Reshaping a minibinder against a cadmium efflux system accessory protein

The target is a cadmium efflux system accessory protein from Actinomycetota, or possibly one domain of it: MRKQTDPPVCEVDCVHADKVDELRPVVGGLNGVGEAVANLADDTRFKVLYALSQSELCVCDVAAVVGATTAATSYHLRLLYRTGLVDCRRDGRLVYYRLAEDKMRPVLEAIKSYVLATQVP

The starting minibinder has 66 residues: SNREQKEKLLRTVEETGEEYGEEEPAEILKELIEEAPDSPESVFMLAILVLIFMILARRRARRRQQ

Predicted complex (target, then binder):
Amino acid sequence: MRKQTDPPVCEVDCVHADKVDELRPVVGGLNGVGEAVANLADDTRFKVLYALSQSELCVCDVAAVVGATTAATSYHLRLLYRTGLVDCRRDGRLVYYRLAEDKMRPVLEAIKSYVLATQVP
Amino acid sequence: SNREQKEKLLRTVEETGEEYGEEEPAEILKELIEEAPDSPESVFMLAILVLIFMILARRRARRRQQ
């Protein structure tokens, strides 16, 4: 028996107003989930975040650690900074980044421990 | 150990809830963590949820101040 790859579709275009009006306020309030998940959905960006949880680093040092260009690393750092996951400070001509909140470190360690224990080539 | 990691996650959730005024969702998440198995798979999924919670709690707190 062949597996169906697409679900069936409605044969009519019908809106059930009572159900829609009931759900709209709840569903309409579900904002930010995609952004939160997207922050975590990049291997390089997670590597950047983890590296900063271990040491305060300048952009060039982060790039060297994660094996990315300085431009790509700066992009990731800006995203992490805008979402509040990292902070920075200027020290002379260098900008150093660090994890914004120490309480995040155990969360990152739990993720790292699992990933390394189950590493798949 | 997995139990130790769960304990640290509980503390992070508690502190985040207090810092950002999200105590009720923090208590719900703490109960989920406490009831989950002490397996590496559970701890990994809980850690992802905690990180998402932290990001959302911070986002909501910032929006209240605008």

The site is mostly helical. Target residues A36, L40, M104, V107 and I111 form a nonpolar surface, bordered by Y114 and the charged E35, E101 and K103. The binder lays helix 3 across this surface, with helix 1 alongside. Nothing here is measured, and all structures and outcomes are computed predictions. Each mutant is compared with the template, the best design so far.

The first mutant combines T to I at position 12, A to R at position 26 and R to E at position 59, and comes out behind in the prediction. It cannot be placed reliably on the target. In the template, binder T12 hydrogen bonds to the backbone of target K103, binder R59 forms a salt bridge with target E35, and binder A26 makes no lasting contact. Reversing the charge at position 59 could cause repulsion, though its share is unknown.

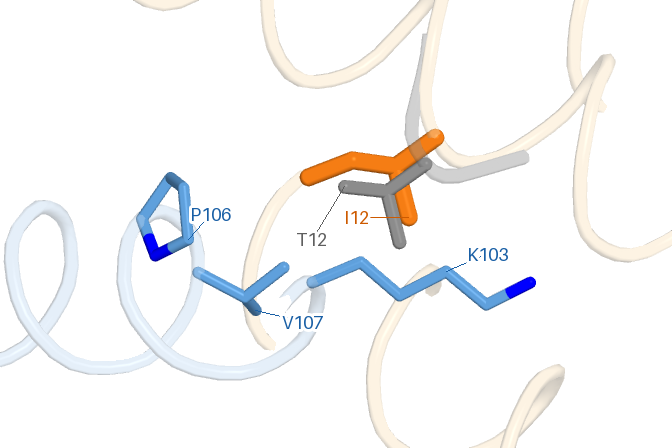
T to I at position 12 near target K103, P106 and V107, with the old side chain gray, the new one orange and target residues blue. Only one of the repeated predictions is pictured each time, with dashes for its possible hydrogen bonds; a bond that most other predictions lack is treated as absent in the text.

L to F at position 51 is predicted to strengthen binding. The leucine touches target L40, M104 and V107, and the phenylalanine keeps these while reaching N39, L49, L85 and L108. The larger ring probably fills a mostly nonpolar pocket more completely, outweighing the loss of a hydrogen bond from binder R62. This mutant becomes the template.

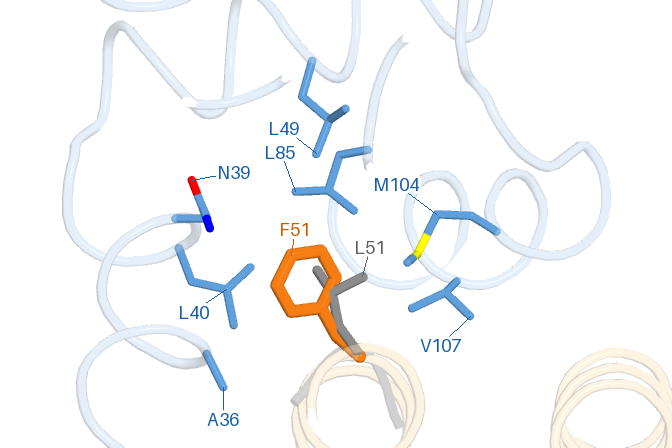
L to F at position 51 among target L40, L49, L85 and M104.

Pairing P to M at position 40 with F to L at position 44 is predicted to weaken binding. Both positions still touch target Y114, but binder I48, I52 and R59 lose packing farther along helix 3. The replacements may alter how the whole helix sits.

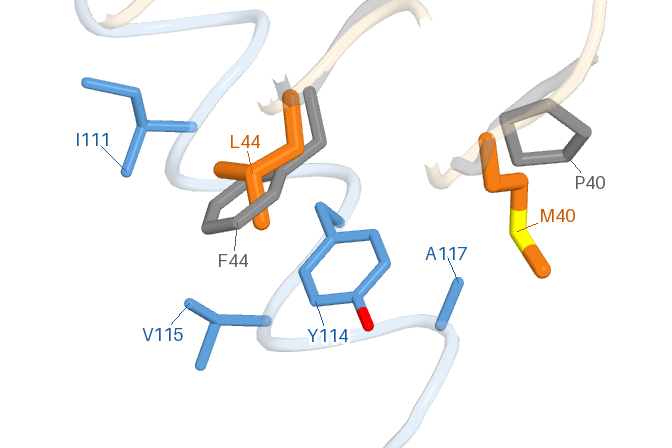
P to M at position 40 and F to L at position 44 beside target I111 and Y114.

With F to I at position 44, F to N at position 51 and I to N at position 52, the mutant comes out far behind in the prediction. No dependable bound structure emerges. The original residues all cover nonpolar target side chains, including I111, L40 and V37, which would offer a buried asparagine no hydrogen bonds in exchange for lost water.

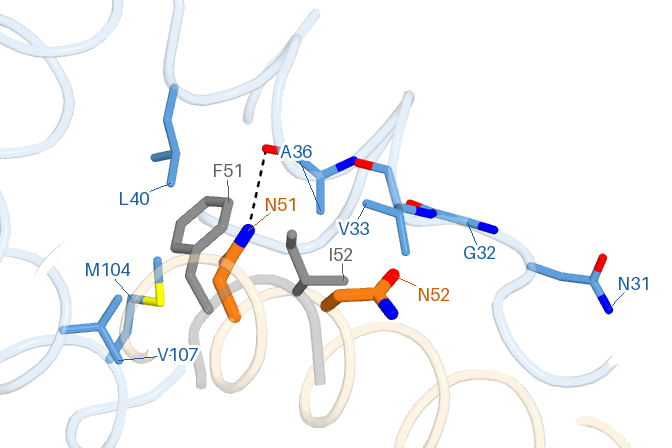
F to N at position 51 and I to N at position 52 near target A36, L40 and M104.

E to R at position 7, T to I at position 12 and F to L at position 51 together weaken predicted binding greatly. The binder's placement becomes uncertain. Losing the ring probably hurts, but the starting design docks with leucine there, so the helix 1 replacements may also contribute.

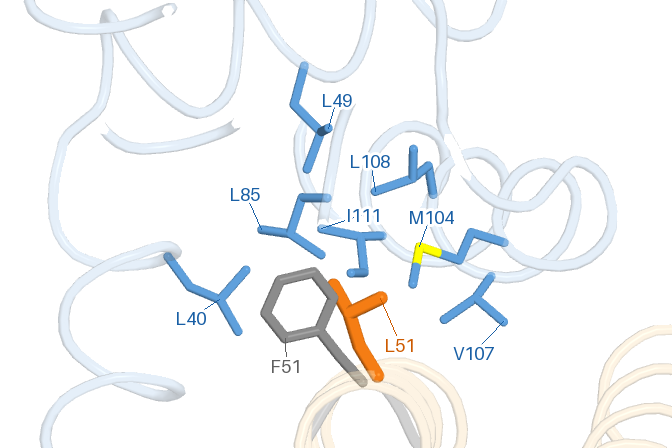
F to L at position 51 among target L40, L49, L85 and L108.

E to R at position 19 comes out behind in the prediction. The glutamate forms a salt bridge with target K103 while lying near the like-charged E101, and the arginine bridges to E101 instead. That looks like a sensible exchange, but K103 may be the more useful partner, or may repel the new positive charge.

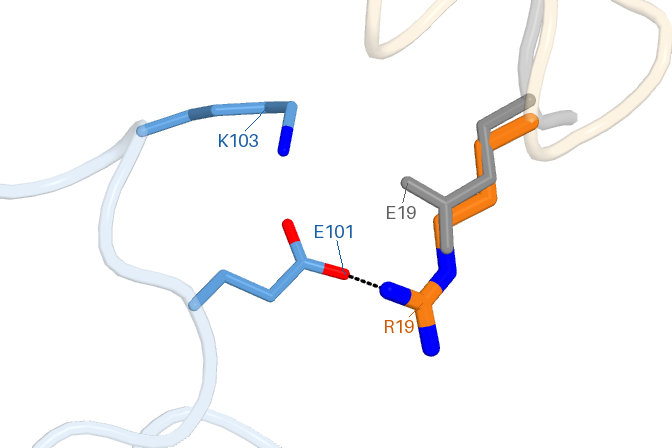
E to R at position 19 beside target E101 and K103.

Q to H at position 5 leaves predicted binding about the same. Histidine keeps the contact with target A110 and adds a hydrogen bond to S113. At the edge of an interface, such a bond may do little more than replace one with water. The template stays as it is.

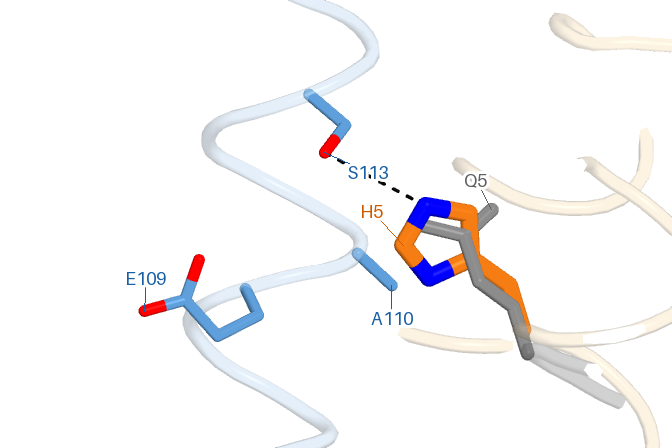
Q to H at position 5 near target A110 and S113.

A mutant carrying F to R at position 51, I to V at position 55 and L to I at position 56 falls far behind in the prediction. Its contacts cannot be read with confidence. Putting a charge into the pocket lined by target L49, M104 and L108 is a likely cost, although the other replacements are not tested separately.

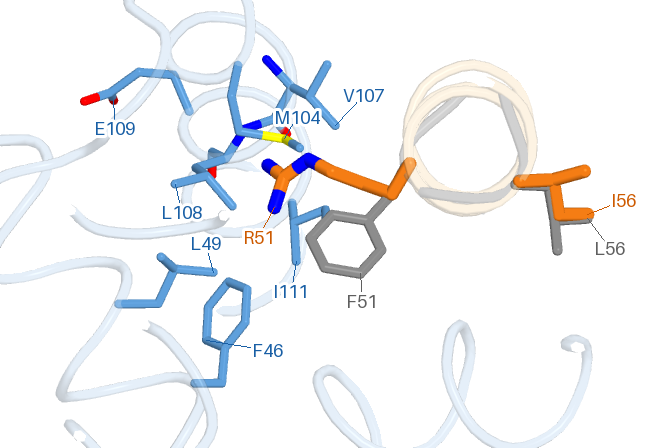
F to R at position 51 and L to I at position 56, overlaid on the template's pose, with target L49, M104 and L108.

I to Y at position 55 comes out ahead in the prediction. Tyrosine retains the packing against target A36, T83 and L85 and extends to E35. A ring with a polar tip seems suited to this boundary between nonpolar and charged surface. Binder R62 also gains a hydrogen bond to the backbone of target T83, while binder F51 gives up some packing. Y55 joins F51 in the template.

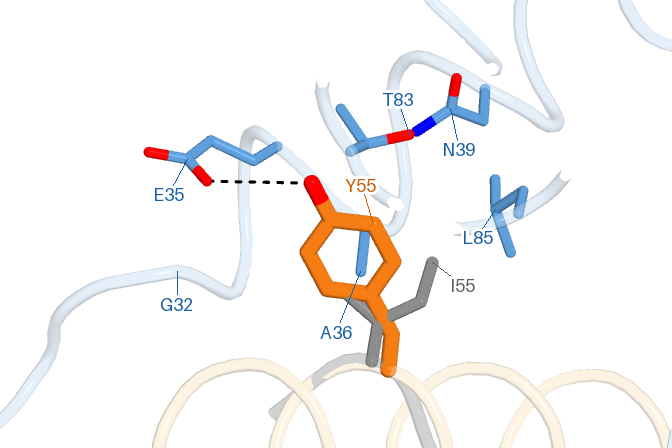
I to Y at position 55 beside target E35, A36, T83 and L85.

Predicted binding weakens with E to Q at position 15 and L to R at position 56. Position 15 only grazes target K103 either way. The arginine adds hydrogen bonds to the backbone of target G29 and N31, but binder R59 loses its packing against target N31 and G32. One arginine may be displacing the other.

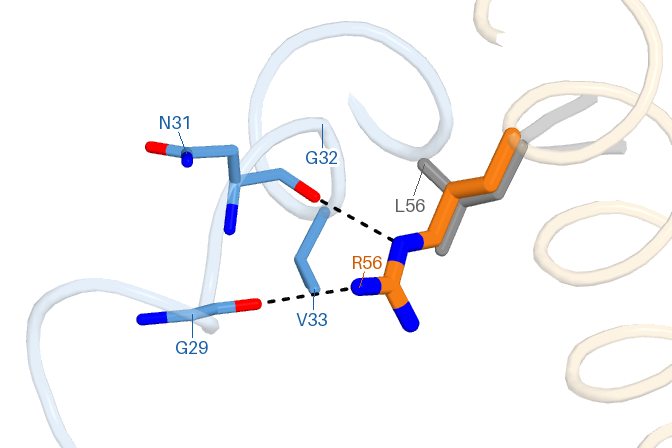
L to R at position 56 near target G29, N31 and G32.

E to F at position 19, F to I at position 51 and Y to A at position 55 put the mutant far behind in the prediction. It has no trustworthy docked arrangement. The replacements remove the salt bridge to target K103 and both recently added rings, probably leaving the nonpolar surface poorly filled.

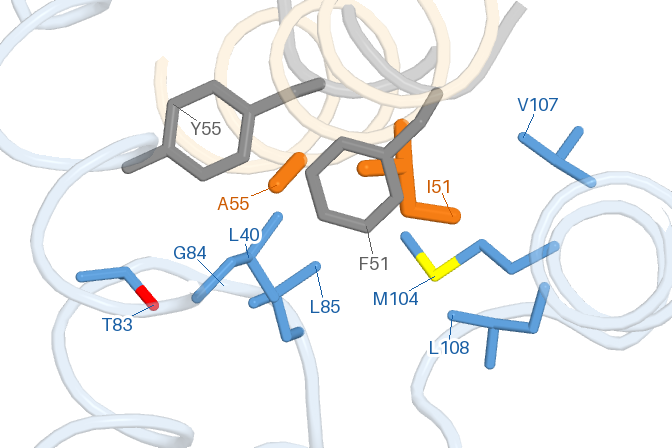
F to I at position 51 and Y to A at position 55 near target L40, T83, L85 and M104.

E to Q at position 19 comes out about level in the prediction and is not kept. A hydrogen bond to target K103 takes over from the salt bridge, and the like-charge pairing with target E101 disappears. These effects may cancel, suggesting that this position can serve the lysine without being charged.

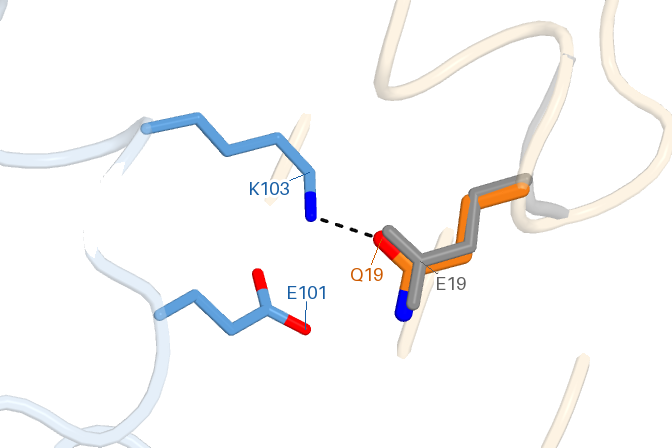
E to Q at position 19 beside target E101 and K103.

Q to S at position 5 with R to E at position 58 is predicted to weaken binding sharply. The short serine loses contact with target A110 and S113. Binder R58 forms a salt bridge with target E101 and a hydrogen bond to the backbone of target G84, whereas glutamate merely brushes target T83. Binder R59 and R62 lose contacts too, so the charge reversal plausibly loosens this end of helix 3, though the serine may share the blame.

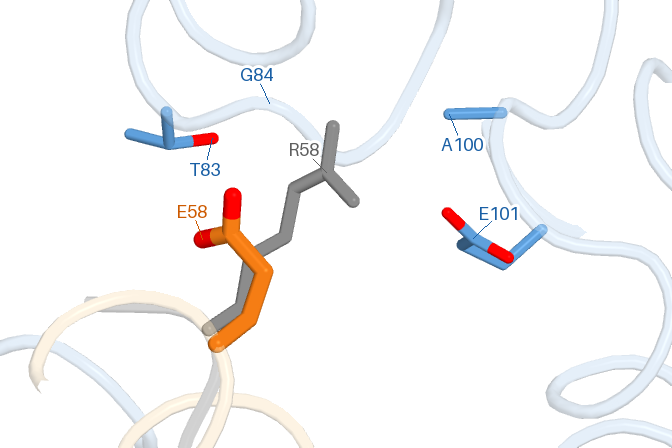
R to E at position 58 near target T83, G84 and E101.

Combining L to D at position 56 with R to E at position 58 also lands far behind in the prediction. The bound geometry is unresolved. One acid replaces the partner of target E101, and the other replaces a leucine resting on target G32. Both may be unwelcome near a surface already carrying E35 and E101.

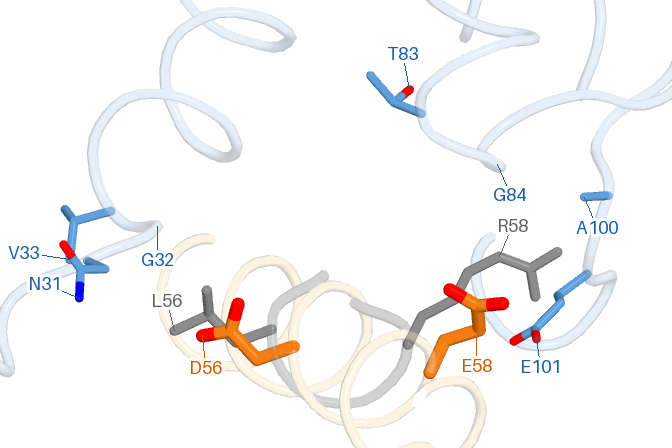
L to D at position 56 and R to E at position 58 near target G32, G84 and E101.

Q to H at position 5 together with T to I at position 16 is predicted to strengthen binding. Histidine keeps the hydrogen bond to target S113 that glutamine makes in this template, and adds packing there. Isoleucine rests against target K103, which threonine scarcely reaches, although binder T12 loses its hydrogen bond. Histidine alone makes little difference on an earlier template, which points toward I16 without proving it. Both are carried forward.

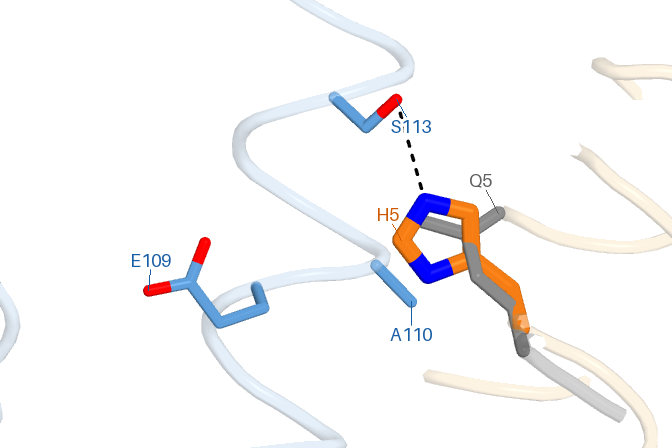
Q to H at position 5 beside target E109, A110 and S113.

T to V at position 12 with Y to I at position 55 comes out far behind in the prediction. Valine adds contact with target P106. Isoleucine keeps target A36 and L85 but loses T83 and E35, including a hydrogen bond that the tyrosine now makes to E35. This fits the earlier advantage of tyrosine over isoleucine.

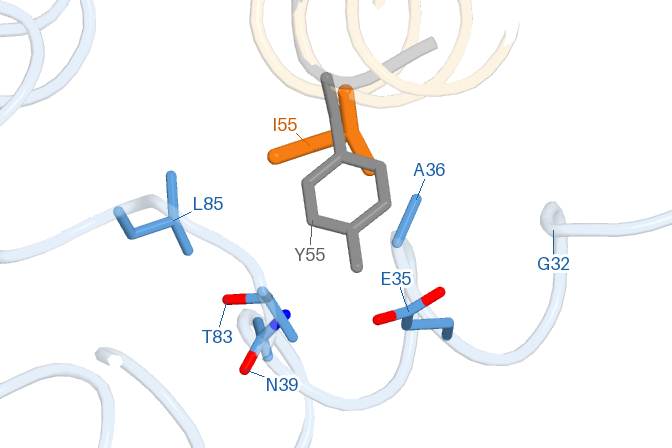
Y to I at position 55 near target E35, A36, T83 and L85.

The mutant with T to V at position 12, E to N at position 35 and M to I at position 54 comes out ahead in the prediction. Valine again adds target P106 to its contact with K103, and binder position 35 stays off the interface. Isoleucine keeps methionine's contact with target M104 but drops K103, while binder F51 gains target L49 and L108. Better seating of that ring may explain the gain, but no single replacement can be credited. All three are kept.

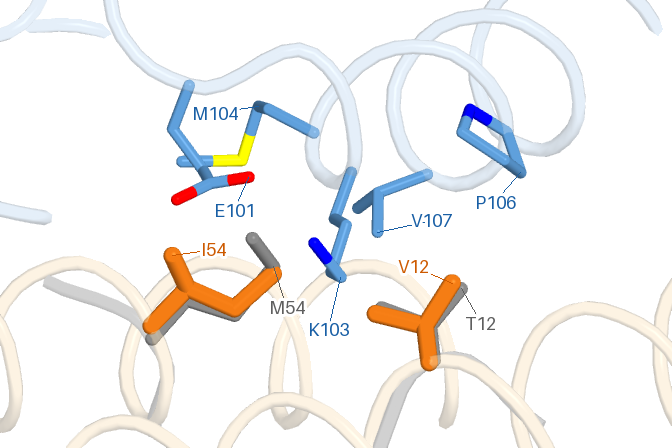
T to V at position 12 and M to I at position 54 near target K103, M104 and P106.

This is the best design overall, far ahead of the start in the prediction and with a confidently modelled interface. It carries H5, V12, I16, N35, F51, I54 and Y55: SNREHKEKLLRVVEEIGEEYGEEEPAEILKELIENAPDSPESVFMLAILVFIFIYLARRRARRRQQ

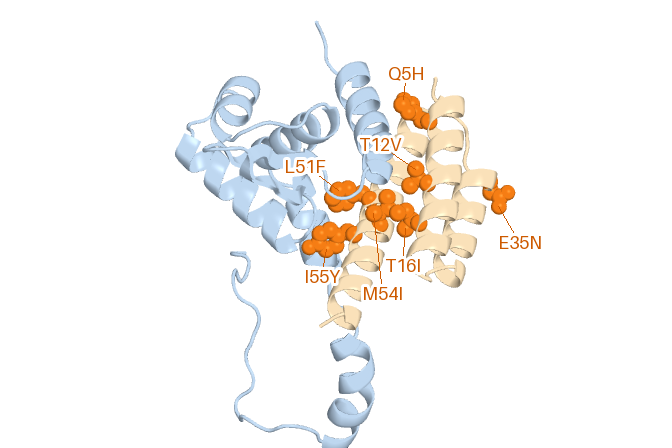
The final complex, with the target pale blue, the binder pale orange and side chains that differ from the start as orange spheres.

Against this target, the predictions favor a binder anchored by two aromatic residues on helix 3, each supported by a single replacement. Phenylalanine at position 51 occupies the pocket of target L40, L49, L85, M104 and L108, and tyrosine at position 55 spans the border from target L85 to E35. Evidence from combined replacements favors keeping arginines at positions 58 and 59, opposite target E101 and E35, and keeping binder P40 and F44 against target Y114.

On helix 1, the predictions favor valine at position 12 and isoleucine at position 16 around target K103, though neither is tested alone. They accept glutamate or glutamine at position 19, and histidine or glutamine at position 5. They disfavor arginine at position 19 and combinations that put smaller, polar or charged residues at position 51, shrink position 55, charge position 56, or place acids at position 58 or 59.